The target is a tetratricopeptide repeat protein from bacteria, possibly just one domain of it: MTATSPGDAFARWLATLEGRYAAIEQTLAAPPAADRDRVKRDIIGLFKEADAALTELTEFKESIRRLVDRYKQWNAAGEEEPAAPEPGPTRRADHLGASTFIEKGWSYISLGDFGAATEALRRALELAPGSVQAESLLGWALMLQGQYDDAMAQLSQVLMKEPGNALARVNVGYICLTKGIFGEAIEHLSRAIRLDSDRKATLYAHYYLGLVYLQREMYDDAQSFFRKTLALGPNLVEAHFDLGRACWFGGDRAGAMQAWRQGHAQNRFSRWAKRCQEMLDVAASGGEVPRGLLS
The binder is an 84-residue minibinder, and this is the starting design: SKKEKVLKLIEEIKKEAESIEDEKLWNAIQALQMLAYLSDDESLDYEQIKEIYELVKKVKKNGGKDVELAIKATRSAIKLILLL

In silico complex, binder last:
Amino acid sequence: MTATSPGDAFARWLATLEGRYAAIEQTLAAPPAADRDRVKRDIIGLFKEADAALTELTEFKESIRRLVDRYKQWNAAGEEEPAAPEPGPTRRADHLGASTFIEKGWSYISLGDFGAATEALRRALELAPGSVQAESLLGWALMLQGQYDDAMAQLSQVLMKEPGNALARVNVGYICLTKGIFGEAIEHLSRAIRLDSDRKATLYAHYYLGLVYLQREMYDDAQSFFRKTLALGPNLVEAHFDLGRACWFGGDRAGAMQAWRQGHAQNRFSRWAKRCQEMLDVAASGGEVPRGLLS
Amino acid sequence: SKKEKVLKLIEEIKKEAESIEDEKLWNAIQALQMLAYLSDDESLDYEQIKEIYELVKKVKKNGGKDVELAIKATRSAIKLILLL
């Protein structure tokens, strides 16, 4: 059906609700003298009207997802046949309501604030239980916090639903890396790259391969993987930081300082950018550049 | 390509945001930029990024006032790209 509401009609409706809210608020500011059951009914009525509108808007926003799916099929222009229809009832989770917390989760992961990412993604899963996107990001954030048992629980749920999930494969590879099981790490990470089904997974598979070779003190290989990472995601500050370490340990001091300057320039508020600056200071003072996996 | 135009515009947004010195805005722009690098043309909408650009310029012109509008617009773009 057409969405014919002008902005004036919505604003008037909302103002009506705000007026009812204010009236209740005034009643509650005074000593109880009126029928308490009437005040409770007024609050419930206000909530029901607001909640009904939110429910309708949420369902409409979910229907837009179906429209997006049809557009993707239409825009593919004759090469791909439509997929089999999906079951309808399992699509009623609040996916658009959860998307705010999924966005926060992604943003916090990209900034290295894995605790905040975990909080946001748990909230996303409250709104859309079973969201593979939220489960994948949560498992990743937990893993980066070093909570490997909790991460593996989320990875298991993702892999049960999507056995070929590239990001879950990358996460398994990283866990192998943290345990020093480099052969398994390389196998999982290389497989995720070959799947080429998730650009986030491809980015981090290259980065984690860089870390594997850095830990193995194979500095030319490490540099190569970090440069591939930066070709895919030039503002991934941690990749600049570790490229600088690979250059430094490999004997390329000028290259190390260049990488660290680039990393600092990407986001001066990032903890990884601050670490890049610390490395420049360490290089100038003759201090030690740290080895090993850093978090 | 649309992706190249979007990435160039995001660089312009970053330049404008440098003088605003708001950490939340800067971080949102960085998250948007990373997502744009990882997206194809069909996931990106140039006009939405242009709207963010105009908001950031307005915030810069008014000395940082209404920075929350630019943050919300940036996060909305991230949300849409993740949906698409």
């Amino acid at each position: 059906m057409t969405a014919t509401s002008p902005g004036d009609a919505f604003a008037r409706w909302l103002a009506t609700l705000e007026g009812r809210y204010a009236a209740i608020e005034q009643t509650l500011a005074a000593p109880p003298a009126a029928d308490r059951d009437r005040v409770k009914r007024d609050i419930i009525g206000l909530f029901k009207e607001a909640d009904a509108a939110l429910t309708e808007l949420t369902e409409f926003k979910e229907s837009i997802r179906r429209l997006v799916d049809r557009y993707k099929q239409w825009n593919a222009a004759g090469e791909e046949e439509p997929a089999a229809p999906e079951p309808g009832p399992t699509r009623r989770a609040d996916h658009l309501g959860a998307s705010t917390f999924i966005e926060k989760g992604w943003s916090y992961i990209s900034l290295g604030d894995f605790g905040a990412a975990t909080e946001a993604l748990r909230r996303a899963l409250e709104l859309a239980p079973g969201s593979v996107q939220a489960e994948s990001l949560l498992g990743w954030a937990l893993m980066l916090q070093g909570q490997y048992d909790d991460a593996m629980a989320q990875l298991s749920q993702v892999l049960m639903k999507e056995p070929g999930n590239a990001l879950a494969r990358v996460n398994v590879g990283y866990i192998c890396l943290t345990k020093g099981i480099f052969g398994e790490a390389i196998e999982h990470l290389s497989r995720a790259i070959r799947l080429d089904s998730d650009r986030k997974a491809t980015l981090y598979a290259h980065y984690y391969l860089g870390l594997v070779y850095l830990q193995r003190e194979m500095y030319d290989d490490a540099q190569s993987f970090f440069r591939k990472t930066l070709a895919l995601g030039p503002n991934l500050v941690e990749a600049h930081f570790d490229l600088g370490r690979a250059c430094w340990f490999g004997g390329d001091r000028a290259g190390a300082m260049q990488a660290w300057r680039q990393g600092h320039a990407q986001n001066r508020f990032s903890r990884w950018a601050k670490r890049c600056q610390e490395m420049l200071d360490v290089a100038a003072s003759g201090g030690e550049v740290p080895r090993g996996l850093l978090s | 390509s649309k992706k190249e135009k979007v990435l160039k515009l995001i660089e312009e947004i970053k330049k404008e945001a440098e003088s605003i010195e708001d950490e939340k805005l800067w971080n949102a722009i960085q998250a948007l930029q990373m997502l744009a690098y990882l997206s194809d043309d069909e996931s990106l909408d140039y006009e939405q990024i242009k709207e963010i650009y105009e908001l950031v310029k307005k915030v810069k012109k008014n000395g940082g006032k209404d920075v929350e509008l630019a943050i919300k617009a940036t996060r909305s773009a991230i949300k849409l790209i993740l949906l698409l």

Every structure and every binding effect described here is computed, not measured.

Tetratricopeptide repeats are stacked pairs of helices that often serve as docking surfaces for other proteins. The site combines helical surface with loops. On the target's helices, W106, S107, L111 and L203 offer flat or greasy surface, with acidic E103 and basic R199 and K200 close by. The target's loops add P234, N235 and L236 on one stretch, and N267, R268 and F269 on another.

In the starting model, the binder's helix 2 does most of the work. W26, N27, Q30, Q33, M34, Y37 and L38 run along the target's helices and both loop stretches. Helix 4 supplies R75, I78 and L82 near the target's E103, while E18 on helix 1 reaches R268.

## Round 1: helix 2, the loop after it, and helix 4

Once Q30R+L35K+D40E+I78L is introduced, the predicted interaction between this binder and the target weakens. The current lead remains the starting design.

Before the change, Q30 hydrogen-bonds to the target's N235 and Q266 and rests against N267. L35 only grazes W106, D40 forms a salt bridge with R199, and I78 lies against E103. The model gives no reliable placement for the variant, so its new contacts cannot be read. One plausible factor is K35, which brings positive charge to a face near the target's K200, but four mutations moved together and none can be blamed alone.

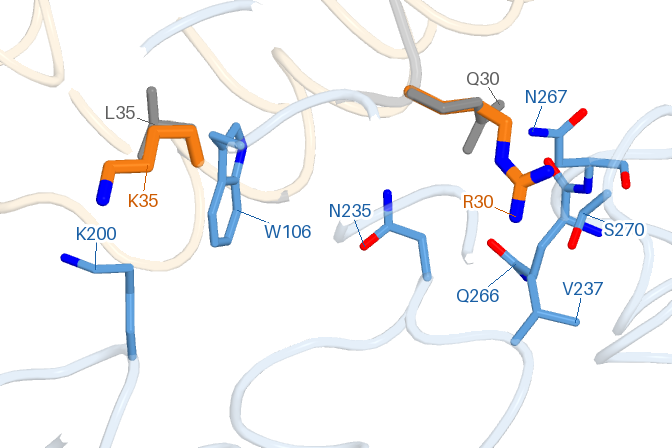
Q30R and L35K laid onto the earlier design's pose, near target residues W106, K200, N235 and Q266; the old side chains are gray, the new ones orange and the target's residues blue. In every panel, a dashed line is a polar contact in that particular model; the text goes by what most predictions agree on, which may be fewer bonds.

## Round 2: three helix 2 positions and a loop

Computationally, the binder carrying E23P+A31H+M34N+E42S binds far less favorably than the current lead, which stays in place.

In the lead, E23 sits against the target's F269 and A31 against S107. M34 covers a broad patch of W106, L203, G233, N235 and L236, and E42, in the loop after helix 2, hydrogen-bonds to Y71 and N75. Again the variant has no dependable modelled position. Asparagine is much shorter than methionine, so N34 probably cannot cover the same patch. How much of the large loss belongs to it, rather than to the other three mutations, is unknown.

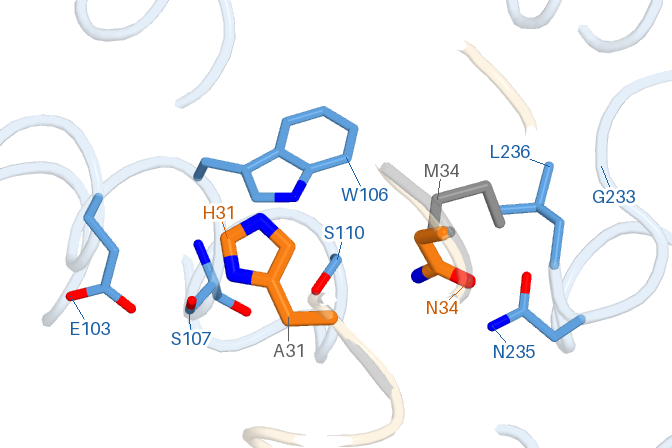
M34N and A31H laid onto the earlier design's pose, near target residues W106, S107, N235 and L236.

## Round 3: helix 2, the following loop, and helix 4

Relative to the current lead, Q30R+S39A+I78A greatly weakens the predicted association with the target. The lead does not change.

Q30 is the best-connected of the three residues, with its hydrogen bonds to the target's N235 and Q266. S39 makes only slight contact with R199, and I78 lies against E103. The variant's own contacts cannot be trusted here either. A likely contributor is R30, a bulky charged side chain where a neutral one had fitted among polar neighbors. I78A also trims away bulk, and the round does not separate the two.

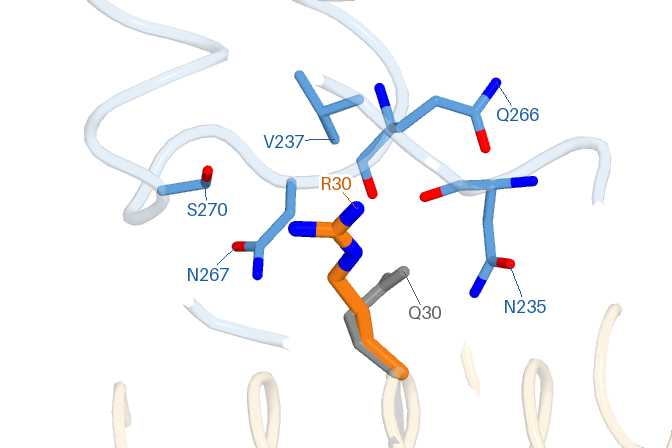
Q30R laid onto the earlier design's pose, near target residues N235, Q266 and N267.

## Round 4: one position on helix 2

Logged as a prediction, Q33E against the current lead comes out worse, and the lead stands.

This mutation is alone, so the predicted loss is its own. Q33 sits mid-helix, where it both hydrogen-bonds to the target's N235 and rests against it. E33 is nearly the same size but negatively charged, and the model does not place it reliably. The likely problem is charge: a neutral amide suits neutral N235, while a carboxylate gains no opposite charge there in return.

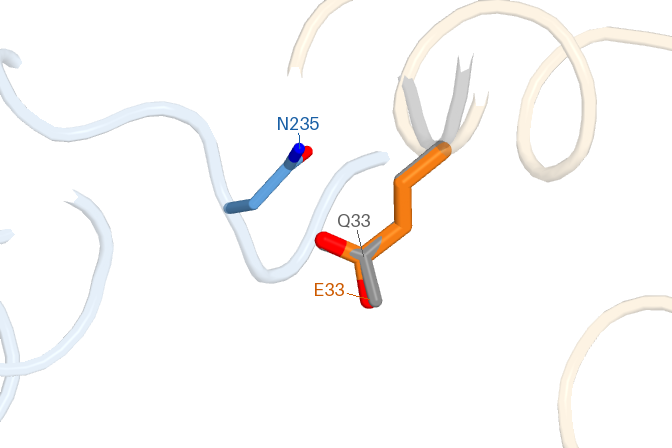
Q33E laid onto the earlier design's pose, facing target residue N235.

## Round 5: the loop after helix 2

Once E42R is introduced, the predicted interaction between this binder and the target persists essentially unaltered. The mutation is not carried forward.

E42 hydrogen-bonds to the target's Y71 and N75. R42 gives up both and instead bonds through its backbone to the target's K40. Elsewhere, the binder's L44 gains a backbone hydrogen bond to K40, while its K72 and R75 form salt bridges with the target's E59 and E103. These gains may simply offset what E42 loses.

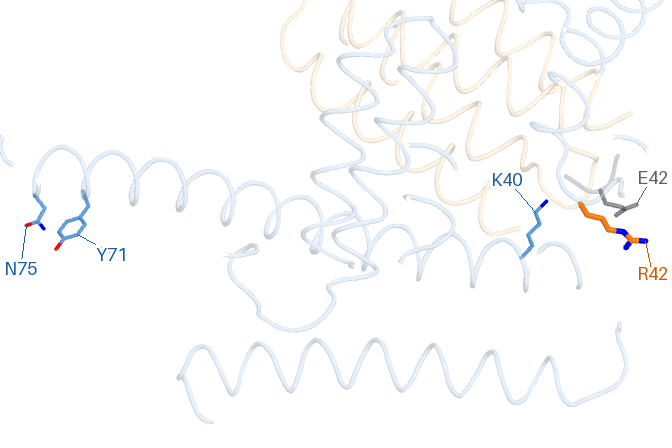
E42R near target residues K40, Y71 and N75.

## Round 6: the far end of helix 4

Computationally, the binder carrying L82R binds favorably compared with the current lead. It becomes the new lead.

L82 lies near the end of helix 4, against the target's E103. R82 rests on W106 instead. A greasy leucine gains little from an acidic neighbor, whereas a long, positively charged side chain plausibly suits a spot shared by an acid and an aromatic ring. The model shows no salt bridge to E103 in this round, so that reading remains tentative.

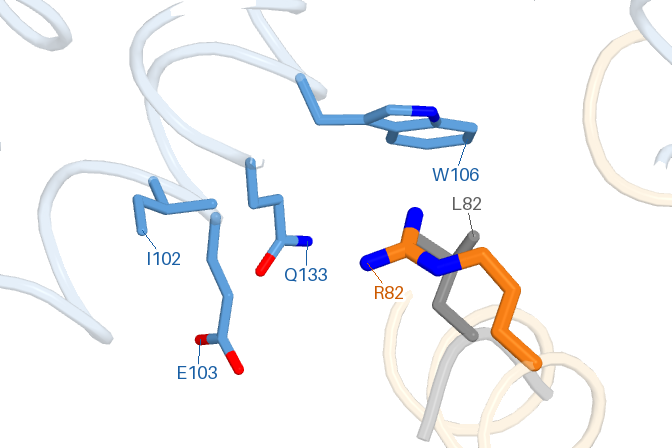
L82R near target residues E103 and W106.

## Round 7: the neighboring position on helix 4

Relative to the current lead, L83M does not appreciably alter the predicted association with the target. The lead keeps L83.

L83 makes only glancing contact with the target's R65, V68 and K72. M83 settles against F47, another greasy surface. Both side chains are hydrophobic and similar in size, which may be why exchanging them matters so little.

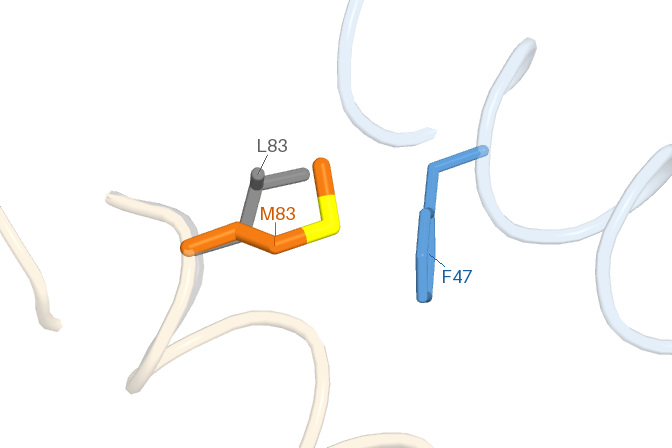
L83M near target residue F47, with the old binder laid onto the new pose.

## Round 8: three helix 2 positions and one on helix 4

Logged as a prediction, W26Y+M34Q+L35E+K79R against the current lead comes out better, and all four mutations are carried forward.

W26 hydrogen-bonds to the target's N267 and lies against N267 and F269. Y26 keeps that packing, but its side chain now bonds to the backbone of Q266. M34 covers L203, G233, N235 and L236; Q34 keeps only L203 and adds a hydrogen bond to K200. L35 and K79 have no steady contact, whereas E35 forms a salt bridge with K200 and R79 with D51 and E103. Matching charge at 35 and 79 is the likeliest common thread, though no single mutation can claim the gain. One blemish appears: the binder's R82 now sits near the like-charged K200.

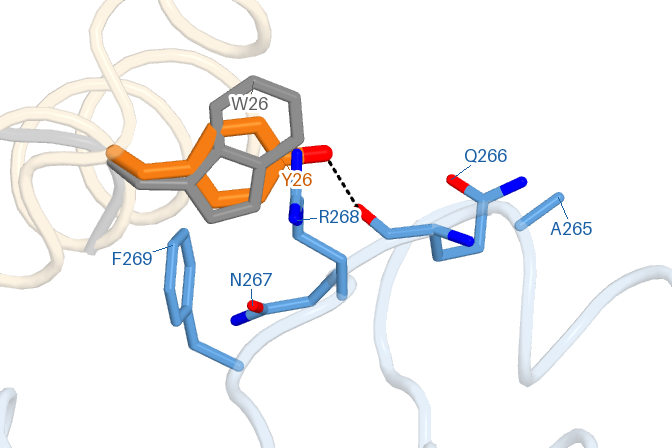
W26Y near target residues Q266, N267 and F269, with the old binder laid onto the new pose.

## Round 9: the loop between helices 1 and 2

Once E21D is introduced, the predicted interaction between this binder and the target stays about the same. The lead keeps E21.

E21 brushes the target's R268 and F269. D21 forms a salt bridge with R268, yet the prediction hardly registers it. The contacts do not explain why; a salt bridge on the page need not mean tighter predicted binding.

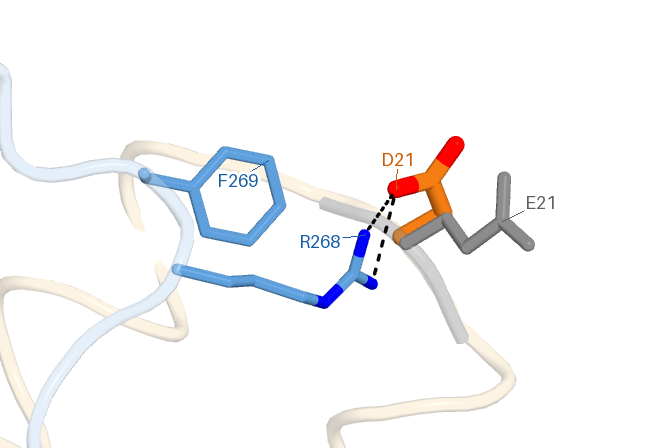
E21D near target residues R268 and F269.

## Round 10: the middle of helix 4

Computationally, the binder carrying R75L binds favorably compared with the current lead. L75 joins the lead.

R75 only skims the target's S107 and L111, while L75 nestles against both. Leucine is uncharged and greasy, so it probably suits a surface containing L111 better than arginine does. The binder's N27 also gains a side-chain hydrogen bond to the backbone of L111.

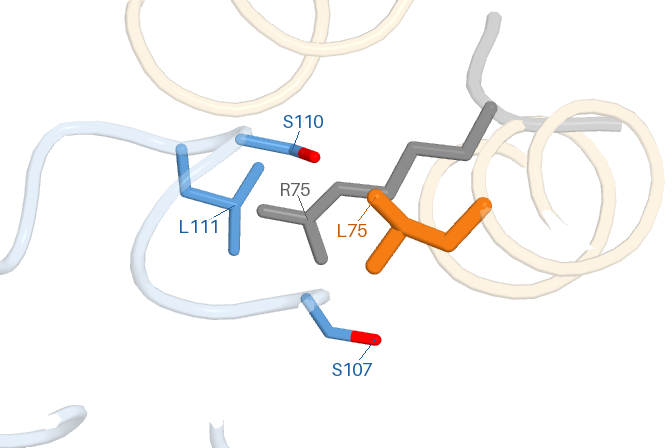
R75L near target residues S107, S110 and L111.

## Round 11: helix 2, the loop after it, and the C-terminus

Relative to the current lead, Q30H+D40G+L84F strengthens the predicted association with the target. All three mutations enter the lead.

H30 keeps Q30's hydrogen bonds to the target's N235 and Q266 and its packing on N235 and N267, and adds packing on Q266. D40 had only a faint contact with R199, and G40 has none. The clearest new contact is at the last residue: L84 touches nothing steadily, whereas F84 covers K40, I43 and I44. A large aromatic ring plausibly suits that partly greasy patch, but the round does not isolate it. Elsewhere, E18 gains a salt bridge with R268, and K24 moves against L111.

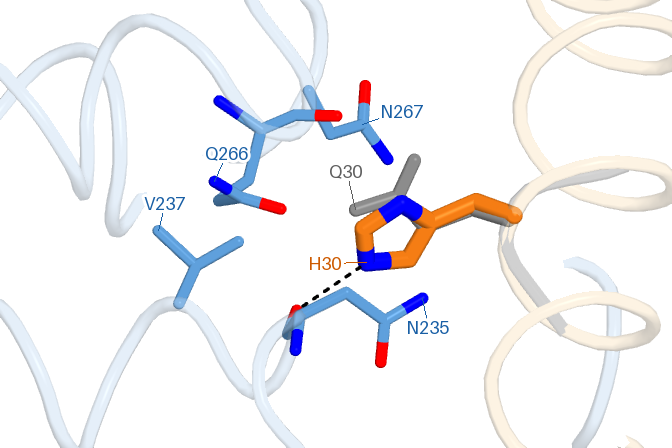
Q30H near target residues N235, Q266 and N267, with the old binder laid onto the new pose.

## Round 12: helix 1 and three helix 4 positions

Logged as a prediction, E18D+K72Y+L75H+L83W against the current lead comes out equivalent. None of the four is kept.

D18 retains the salt bridge with the target's R268 but loses E18's backbone hydrogen bond. Y72, replacing a lysine without steady contact, hydrogen-bonds to K61. H75 still rests on S107 and L111, as L75 does. W83 leaves F47 for E62, I64, R65 and V68, and adds a backbone bond to the target's K72. Gains and losses may cancel, and the combination hides what each mutation does.

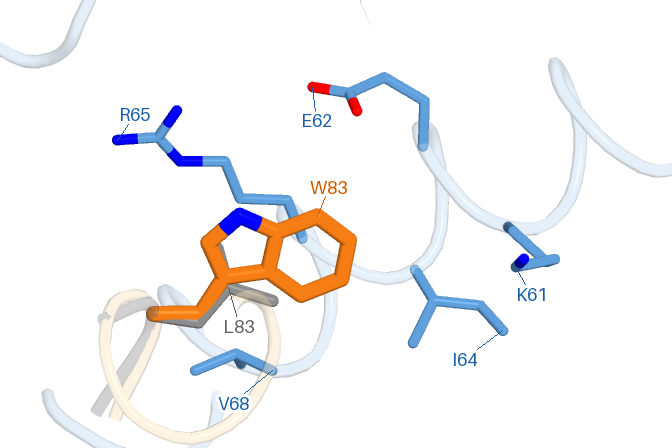
L83W near target residues E62, I64, R65 and V68, with the old binder laid onto the new pose.

## Round 13: one position on helix 4

Once K72S is introduced, the predicted interaction between this binder and the target persists with no clear change. The lead keeps K72.

Neither the binder's K72 nor S72 has a steady contact with the target. With nothing there to gain or lose, a neutral result is unsurprising.

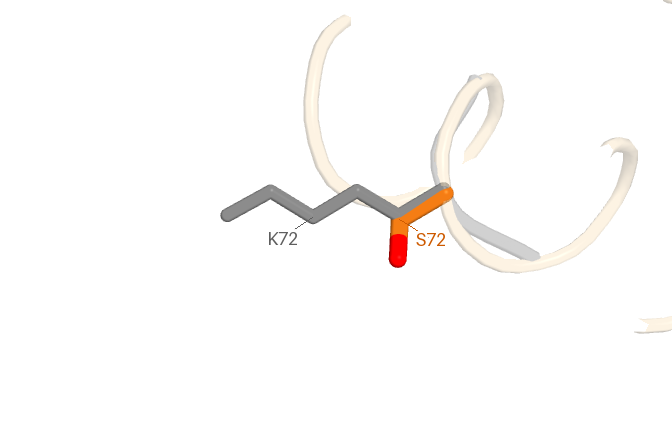
K72S on the binder, with the old binder laid onto the new pose and no target residue close enough to be drawn.

## Round 14: three positions on helix 2

Computationally, the binder carrying E23F+Q34E+E35F binds unfavorably compared with the current lead, which is retained.

F23 stays against the target's F269, as E23 does. E34 replaces Q34's hydrogen bond to K200 with a salt bridge and still touches L203. F35 gives up E35's salt bridge with K200 and lies against W106 and K200. R82 even gains a salt bridge with E103 and moves out of K200's way. On paper these contacts look no poorer, so they do not explain the predicted loss, and the three mutations cannot be separated.

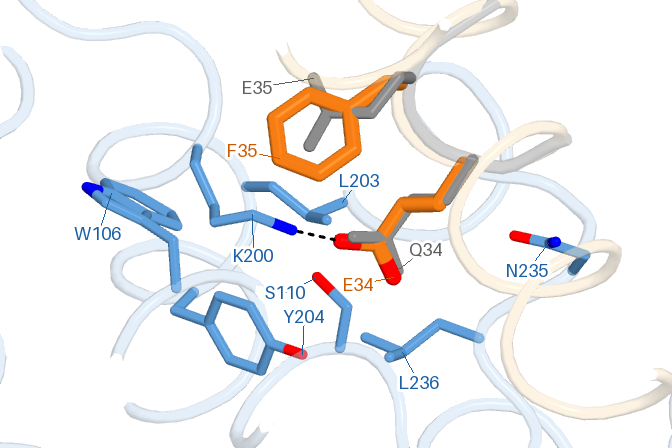
Q34E and E35F near target residues W106, K200 and L203.

## The overall best

The best design is the lead set by Q30H+D40G+L84F, which also carries L82R, W26Y, M34Q, L35E, K79R and R75L. It is predicted to bind far better than the starting design: SKKEKVLKLIEEIKKEAESIEDEKLYNAIHALQQEAYLSGDESLDYEQIKEIYELVKKVKKNGGKDVELAIKATLSAIRLIRLF

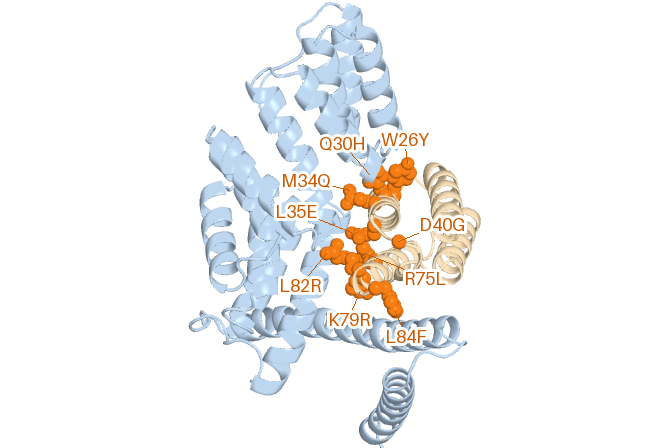
The whole final complex, with the target pale blue, the binder pale orange and the side chains that differ from the start shown as orange spheres.

## What this target wants from a binder

The predictions favor a helix 2 that reads the target's loops with neutral polar and aromatic side chains. Position 33 gives the firmest lesson there: keep glutamine opposite N235, and avoid glutamate. At 30, histidine or glutamine fits among N235, Q266 and N267, while arginine appears only in losing combinations. Tyrosine at 26 keeps good contact with N267 and F269.

Near K200, glutamine at 34 and glutamate at 35 belong to the best design. Lysine or phenylalanine at 35, and asparagine or glutamate at 34, appear only in weaker combinations, so caution is sensible but blame is unproven.

On helix 4, leucine at 75 is favored against S107 and L111, and arginine at 82 beside E103 and W106; each was tested alone. Arginine at 79 suits acidic D51, and phenylalanine at 84 covers K40, I43 and I44, though both arrived in company. Isoleucine at 78 is best left alone, since both combinations that changed it lost.

Positions 21, 72 and 83 look tolerant, as does 42 when glutamate becomes arginine. They are poor places to seek large gains. Above all, the predictions favor matching charge and greasiness to the immediate neighbors, without assuming that every added contact helps.